# Substitutions in a nanobody against Bacillus velezensis RBAM_010030

The target, UPF0342 protein RBAM_010030: MAVHFYDAAYDLEKALRNSDEYSRLRGLYDQVNADESAKRMFDNFRNVQLQLQQKQMSGEEITQEEVEQAQKTVALVQQHELISQLMEAEQRMSMLIGELNKIIMKPLEELYGSQQ

The starting nanobody (VHH): EVQLVESGGGLVQPGGSLRLSCAASGFYSGNTTDSWVRQAPGKGLEWIGRITGGGSTAYNPSLQSLVTISRDNSKNTLYLQMNSLRAEDTATYYCARREEIFPYRMYWGQGTTVTVSS

Co-folded model of the target and the binder:
Amino acid sequence: MAVHFYDAAYDLEKALRNSDEYSRLRGLYDQVNADESAKRMFDNFRNVQLQLQQKQMSGEEITQEEVEQAQKTVALVQQHELISQLMEAEQRMSMLIGELNKIIMKPLEELYGSQQ
Amino acid sequence: EVQLVESGGGLVQPGGSLRLSCAASGFYSGNTTDSWVRQAPGKGLEWIGRITGGGSTAYNPSLQSLVTISRDNSKNTLYLQMNSLRAEDTATYYCARREEIFPYRMYWGQGTTVTVSS
């Protein structure tokens, strides 16, 4: 009985792995990491964003210079053909996961009436 | 596309209260951490606080007695309630949203201006 949930979860994992969304994301991720220049740019973008996030979570002051640096790195990655495609694929994956979570939460939403 | 739009700014008298809204679109609201920040004229950004998808809040200690952050997942909207406003609270107020799946992805609104003046 308890294993029944896990069987369904593994079927969902398998469907996700076989989805066009995952295939595209995986392919673009591999391409970015294989391109030395693109990888360096993407890694820098992620590091800058995560540092700002850490400061927001801790309540530390974020300077105007840090905001400008973050905006410049966003602009650079958005103009990069390969990285921008990766970021689009990440957004599509995020939307897919959101729709799956909505389906999973539906019984609780129906019972309590306030979720999602 | 992901968009955040702040509203509710304007002129308010000292001692007054104001509620700002941040409407989000293109998001799934359960997997985000949302924040309010402000920027007074000529100053850097000041973090106000954040709220998780589960409703857990954290605030800048210097502001926590003045502000309350909430979110309405059914409307995909983040709120900032501000009370006992002073001239020093004059600023542009921004909302920001971080996706928990891709945590380096942070989105910012355009800002809404609050002026506290007689």
């Amino acid at each position: 009985m308890a294993v029944h949930f896990y069987d369904a979860a593994y079927d969902l994992e398998k469907a996700l792995r076989n989805s066009d969304e995952y295939s595209r994301l995986r392919g673009l991720y591999d391409q970015v990491n294989a391109d030395e220049s693109a990888k360096r740019m993407f890694d820098n973008f992620r590091n800058v964003q995560l540092q700002l996030q850490q400061k927001q979570m801790s309540g530390e002051e974020i300077t105007q210079e840090e905001v400008e640096q973050a905006q410049k790195t966003v602009a650079l990655v958005q103009q990069h053909e390969l990285i921008s495609q990766l970021m689009e694929a990440e957004q599509r994956m995020s939307m897919l996961i959101g729709e799956l979570n909505k389906i999973i939460m539906k019984p609780l939403e129906e019972l309590y009436g306030s979720q999602q | 596309e992901v968009q955040l739009v702040e509203s509710g700014g304007g002129l308010v008298q000292p001692g007054g209260s104001l509620r700002l809204s941040c409407a989000a679109s293109g998001f799934y609201s359960g997997n985000t951490t949302d924040s309010w920040v402000r920027q007074a004229p000529g100053k850097g950004l000041e973090w106000i606080g954040r709220i998780t998808g589960g409703g857990s809040t954290a605030y800048n200690p210097s502001l926590q007695s003045l502000v309350t952050i909430s979110r309405d997942n059914s409307k995909n909207t983040l709120y900032l309630q501000m009370n006992s406003l002073r001239a020093e609270d004059t600023a542009t107020y921004y909302c920001a949203r971080r996706e928990e799946i891709f945590p380096y992805r942070m989105y910012w609104g355009q800002g809404t201006t609050v002026t506290v003046s007689s």

The site is mostly helical. In the starting model, the binder's CDR3 lies across two stretches of the target, Phe42 to Gln53 and Met87 to Ile97, where aromatic and aliphatic side chains mix with polar ones such as Glu90 and Ser94. CDR1 sits near target Gly98, and the framework meets the region from target Gly59 to Val67.

Numbering is sequential along each chain and follows no antibody scheme. All structures and binding effects described here are computed, not measured. Each design is made from the parent sequence, meaning the best one so far.

## Y28Q + I101V

Y28Q in CDR1 and I101V in CDR3 together give a better predicted binder, which becomes the parent sequence. Tyr28 lay against target Gly98 and Asn101, whereas Gln28 only grazes Gln91. The smaller Val101 keeps the contact with target Ile97 and adds Ser94. The whole nanobody shifts, bringing its Tyr107 onto target Val74 and its Gly109 backbone into a hydrogen bond with target Gln71. The gain may come from this reseating, but the pair does not tell us which substitution is responsible.

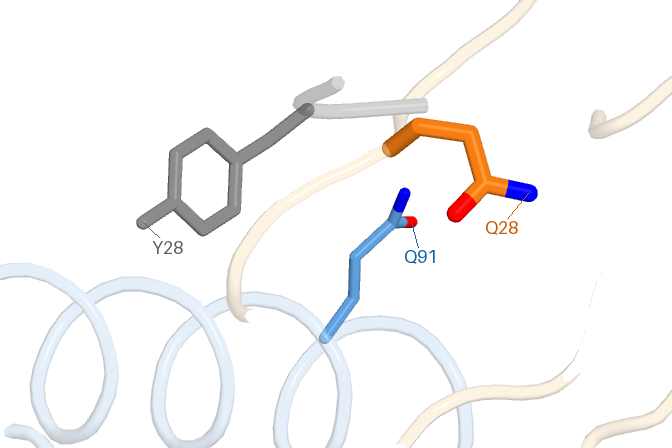
Y28Q near target Gln91, with the old binder laid onto the new pose, the old side chain gray, the new one orange and the target blue. Here and below, any dashes link polar atoms that lie close in one sampled model; the text goes by what most predictions agree on, which may be fewer bonds.

## E99D

Shortening a CDR3 acid with E99D is predicted to improve binding, and the substitution is carried forward. Both Glu99 and Asp99 hydrogen-bond to target Ser94. Elsewhere, binder Gln28 settles against target Met95, and binder Trp108 against target Gln71. With one methylene fewer, aspartate may hold the same bond with less flexibility to give up.

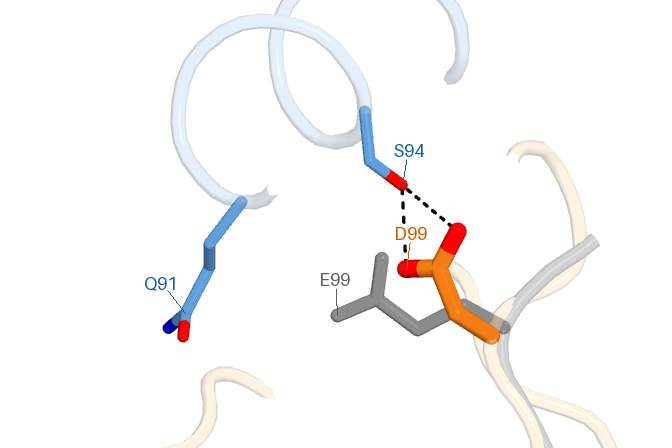
E99D beside target Gln91 and Ser94.

## Q28Y + D99S

Q28Y + D99S is a poorer predicted binder, so the parent sequence stays. In a shifted pose, the restored Tyr28 spreads over target Ser94, Met95 and Gly98, but Ser99 hardly reaches Ser94 and no longer bonds to it. Binder Asn31 and Phe102 also lose interactions with that serine. A looser hold there is a plausible cause, though two substitutions are in play.

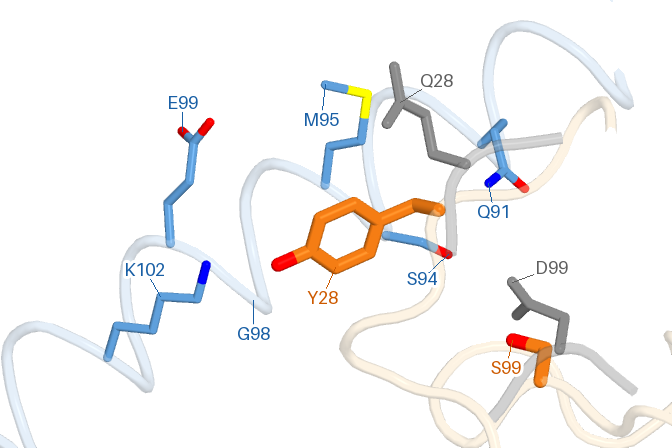
Q28Y + D99S with target Gln91, Ser94, Met95 and Gly98.

## Q28Y

On its own, Q28Y leaves predicted binding about the same and is not kept. Position 28 trades its contact with target Met95 for a backbone hydrogen bond to Gln91, while binder Ser29 takes over at the methionine. This points to D99S as the liability in the previous design. It also hints that I101V mattered more in the first pair, although the background has since changed.

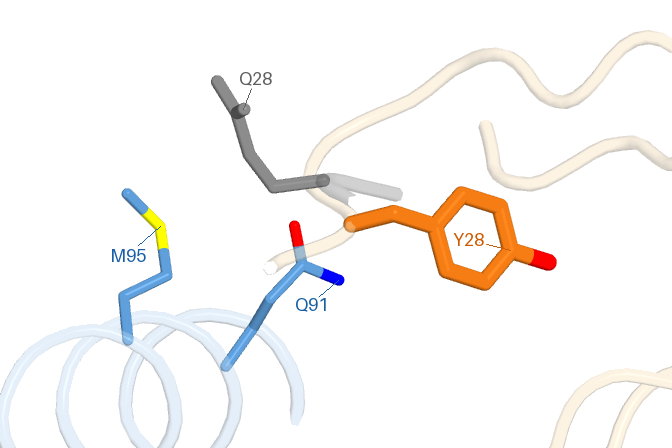
Q28Y near target Gln91 and Met95.

## F102L

F102L, in CDR3, is predicted to impair binding. The phenylalanine ring spans target Glu90, Met93 and Ser94, while leucine keeps the two polar neighbours and loses the methionine. Aromatic rings pair well with methionine, so with the rest of the loop unchanged, that loss may explain the result. The backbone bond from binder Trp108 to target Gln71 also goes.

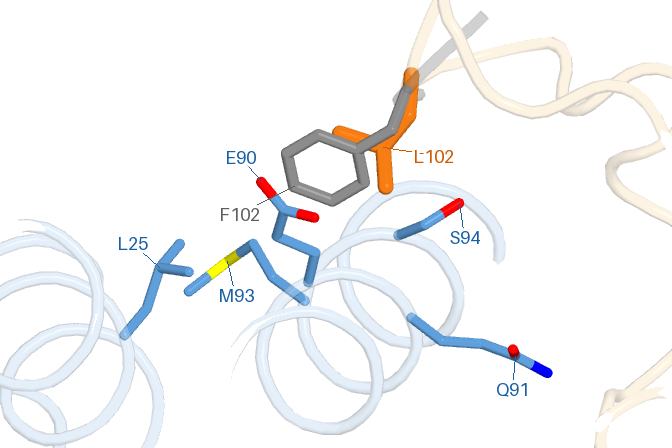
F102L among target Leu25, Glu90, Met93 and Ser94.

## F27L + R98Y

Combining F27L in CDR1 with R98Y in CDR3 makes little difference to predicted binding, and neither is retained. Phe27 only brushed target Gln91, whereas Leu27 rests on Ser94. Tyr98 keeps the arginine's contact with target Gln53, adds a hydrogen bond to it and reaches Met57. However, the pose moves and binder Asn31 gives up its bonds to target Ser94, so gains and losses may cancel.

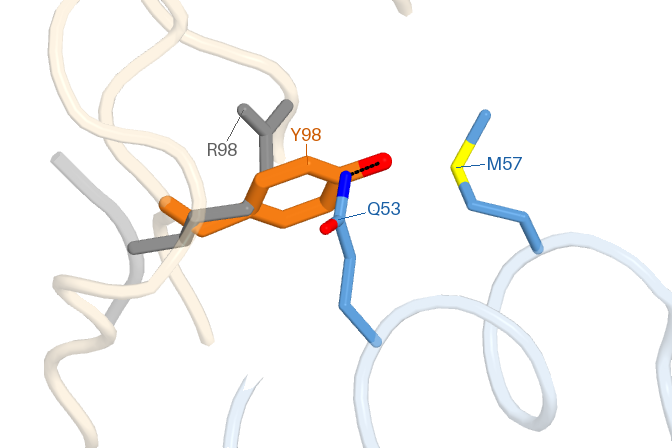
R98Y beside target Gln53 and Met57.

## R98A + D99Q

The CDR3 pair R98A + D99Q yields a far poorer predicted binder. Ala98 is too short to maintain the contact with target Gln53. Gln99 still bonds to target Ser94 and adds Gln91, yet binder Phe102 loses target Ser94 and binder Tyr104 loses target Leu50. Removing two adjacent charges may disturb how the loop presents its aromatic rings, but the blame cannot be divided between the substitutions.

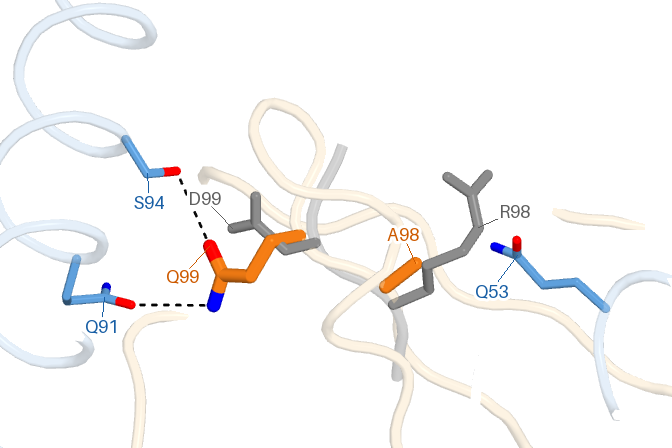
R98A + D99Q with target Gln53, Gln91 and Ser94.

## N31S + M106L

Predicted binding is impaired by N31S in CDR1 together with M106L in CDR3. Asn31 hydrogen-bonded to both the backbone and side chain of target Ser94, which the shorter Ser31 scarcely touches. Leu106 preserves the bond to target Gln49, as one would expect of an interaction made through the backbone. The visible loss is at position 31, although a cost from the leucine cannot be excluded.

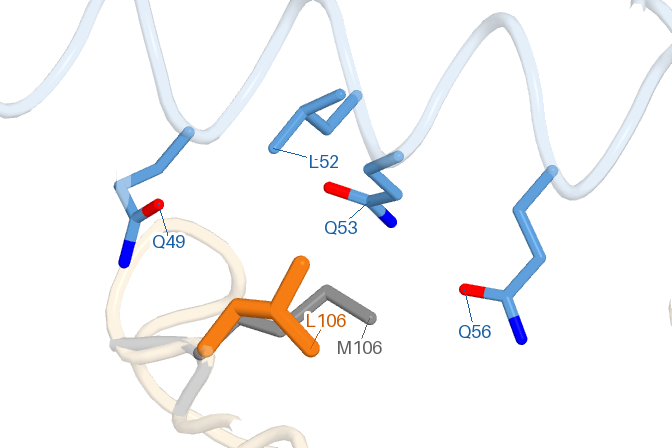
M106L near target Gln49, Leu52, Gln53 and Gln56.

## R105K

With R105K in CDR3, predicted binding is essentially unchanged, and the parent sequence stands. Like arginine, lysine forms a salt bridge with target Glu90 and a hydrogen bond to the backbone of Met87. It lies along target Glu90 instead of against Phe45 and Met87. The guanidinium group itself therefore seems dispensable.

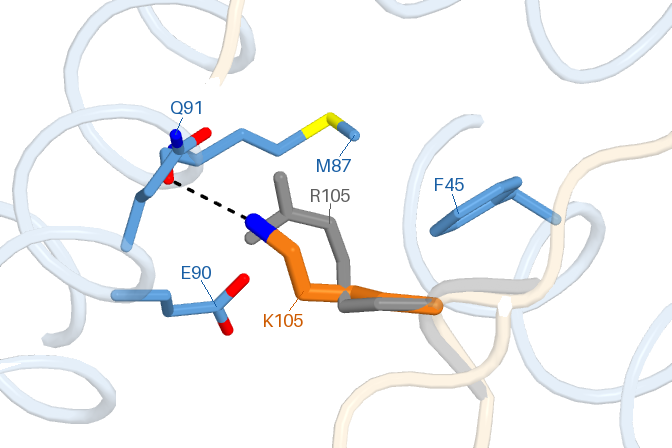
R105K among target Phe45, Met87, Glu90 and Gln91.

## P103Q

P103Q is neither a better nor a poorer predicted binder and is set aside. The CDR3 proline rested on target Leu50. With glutamine there, the backbones of binder residues 103 and 104 bond to target Gln53 instead. The loop apparently can exchange a small hydrophobic contact for polar ones at little net cost.

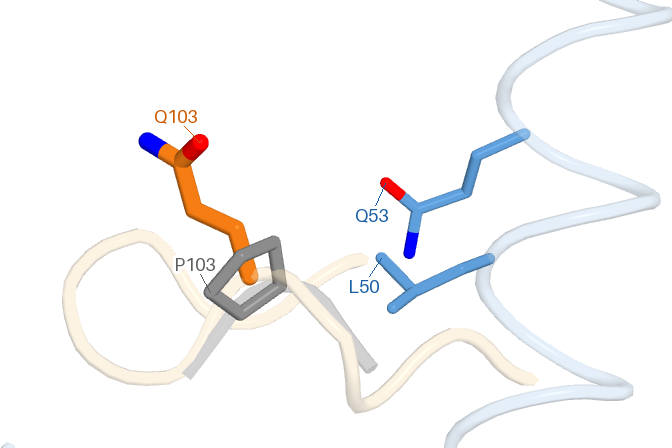
P103Q beside target Leu50 and Gln53.

## Y104N

Y104N is predicted to impair binding severely. This CDR3 tyrosine sits among target Phe42, Phe45, Arg46 and Leu50, hydrogen-bonds to Glu90 and makes a backbone bond to Gln49. Asparagine retains only the Leu50 contact. A large ring probably fills the space between the two helical stretches, which a small polar amide cannot do.

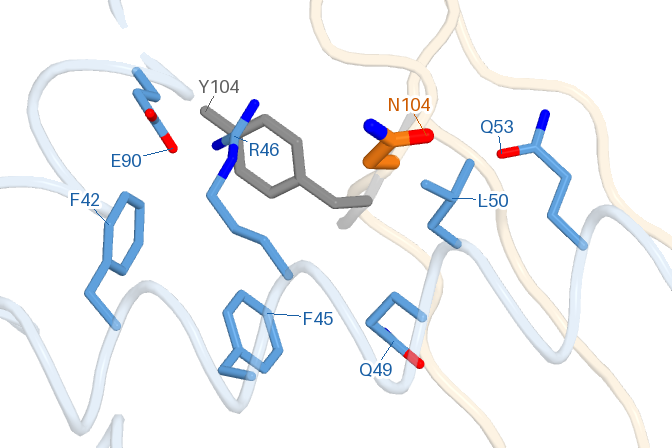
Y104N surrounded by target Phe42, Phe45, Arg46, Gln49, Leu50 and Glu90.

## G26H + R105F

A far poorer predicted binder results from G26H in CDR1 plus R105F in CDR3. Gly26 was in marginal contact with target Gln91, and His26 finds no stable partner. Phe105 lies against target Phe45, Met87, Glu90 and Gln91, without the arginine's salt bridge or hydrogen bond. Those lost bonds need not be the cause: a rigid ring may fit badly where a flexible chain lay, or CDR1 may need the backbone freedom of glycine.

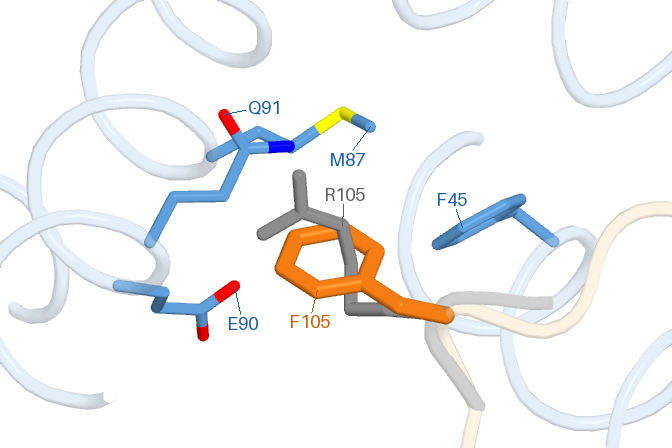
R105F with target Phe45, Met87, Glu90 and Gln91.

## D99Q + V101D

In CDR3, D99Q + V101D greatly impairs predicted binding. The nanobody cannot be placed reliably, so there are no new contacts to interpret. In the parent sequence, Asp99 bonds to target Ser94, and Val101 covers target Ser94 and Ile97. A carboxylate facing isoleucine would be expected to be unfavorable, but the change at position 99 may contribute too.

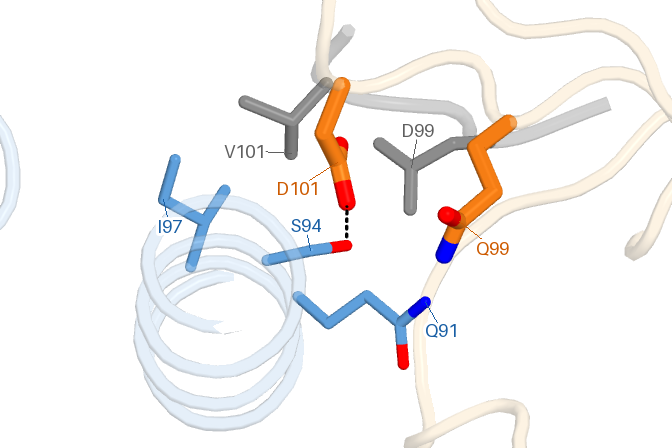
D99Q + V101D with target Gln91, Ser94 and Ile97.

## D99N

Swapping the acid for its amide, D99N, makes a poorer predicted binder. Asn99 still hydrogen-bonds to target Ser94, but CDR1 rearranges its contacts: binder Asn31 lets go of that serine, and binder Ser29 bonds to target Gln91. Because the two side chains are nearly the same size, the negative charge probably matters, perhaps in organizing the loops. Taken with the glutamate result, this suggests a preference for a short acid.

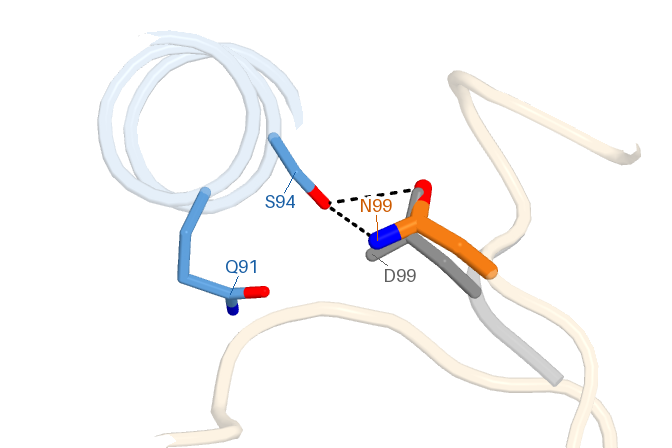
D99N beside target Gln91 and Ser94.

## G54Q + Y107E

Predicted binding holds about level with G54Q in CDR2 and Y107E in CDR3, and neither is adopted. Gly54 had no lasting contact, and Gln54 only skims target Asn101 and Gln115. Glu107 loses the tyrosine's contact with target Val74, while binder Phe27 gains contacts with target Gln91, Arg92 and Met95. Both substituted positions look peripheral, though compensation could hide a cost.

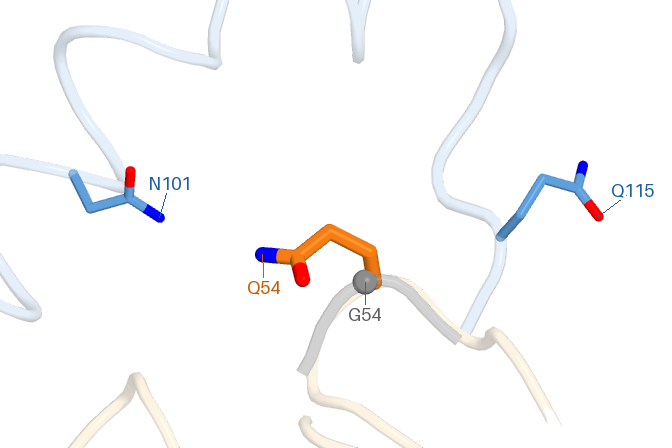
G54Q near target Asn101 and Gln115, with the old binder laid onto the new pose.

## F102V + Y104W

Changing two CDR3 aromatics, F102V + Y104W, gives a comparable predicted binder that does not replace the parent sequence. Val102 keeps only target Glu90, losing Met93 and Ser94. Trp104 does much of what tyrosine did, lying against target Phe42, Phe45 and Arg46 and preserving the hydrogen bonds to Gln49 and Glu90. Since leucine at 102 was unfavorable alone, the larger indole may be offsetting the smaller valine, but neither substitution is tested separately.

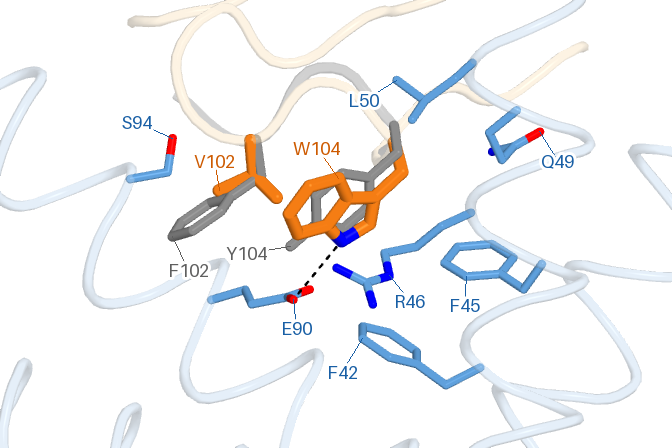
F102V + Y104W among target Phe42, Phe45, Arg46, Gln49, Glu90 and Ser94.

## R105M

R105M is predicted to improve binding and is kept. Met105 rests along target Glu90 and Gln91, giving up the salt bridge and the contacts with Phe45 and Met87. Binder Trp108 also gains target Leu52. The contacts alone do not explain the improvement. Possibly the salt bridge never repaid the cost of taking a charge out of water, and methionine offers a similarly flexible, unbranched chain without that cost.

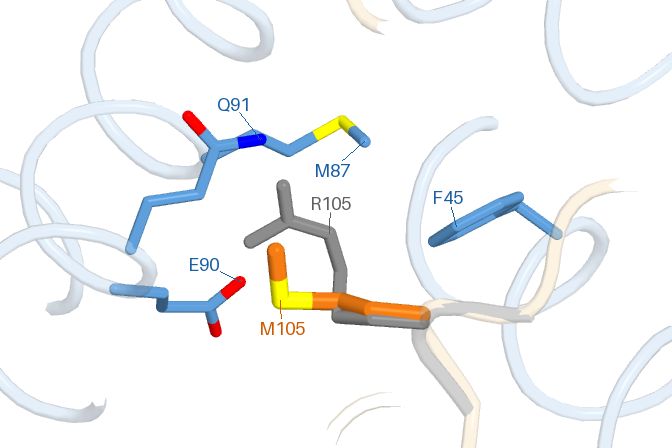
R105M with target Phe45, Met87, Glu90 and Gln91.

## Y28Q + E99D + I101V + R105M

The best design overall carries these four substitutions: EVQLVESGGGLVQPGGSLRLSCAASGFQSGNTTDSWVRQAPGKGLEWIGRITGGGSTAYNPSLQSLVTISRDNSKNTLYLQMNSLRAEDTATYYCARRDEVFPYMMYWGQGTTVTVSS

It is a far better predicted binder than the starting nanobody, and its interface is modelled with moderate confidence.

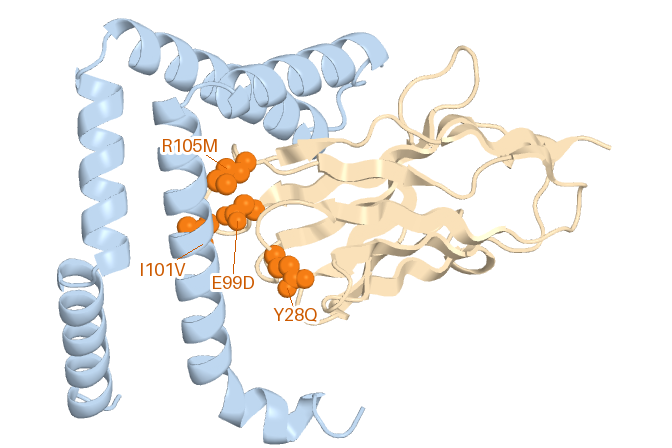
The final complex, with the target pale blue, the binder pale orange and the side chains that differ from the start as orange spheres.

## What this target wants from a binder

The predictions favor a CDR3 that bridges the two helical stretches, anchored by a large aromatic at binder position 104 against target Phe42, Phe45 and Glu90. Tyrosine serves there, as does tryptophan alongside Val102. Around that anchor, they favor phenylalanine at 102 to reach target Met93, a small hydrophobic residue at 101 over target Ile97, and aspartate at 99 facing target Ser94. Position 105 suits a long, flexible side chain, with neutral methionine preferred to arginine or lysine.

Binder Asn31 adds hydrogen bonds to target Ser94, although several designs lose them with no net predicted penalty. Binder positions 27, 28, 54, 103 and 107 appear more tolerant, as does 98 when it takes tyrosine, though most of these were changed only in pairs.

The predictions argue against a small polar residue at 104, a neutral one at 99, and leucine alone at 102. Aspartate at 101, alanine at 98, phenylalanine at 105, histidine at 26 and the N31S + M106L pair are also suspect, on the evidence of combined substitutions only. On this surface, modelled binding seems to reward well-fitted CDR3 side chains more reliably than extra hydrogen bonds or a salt bridge.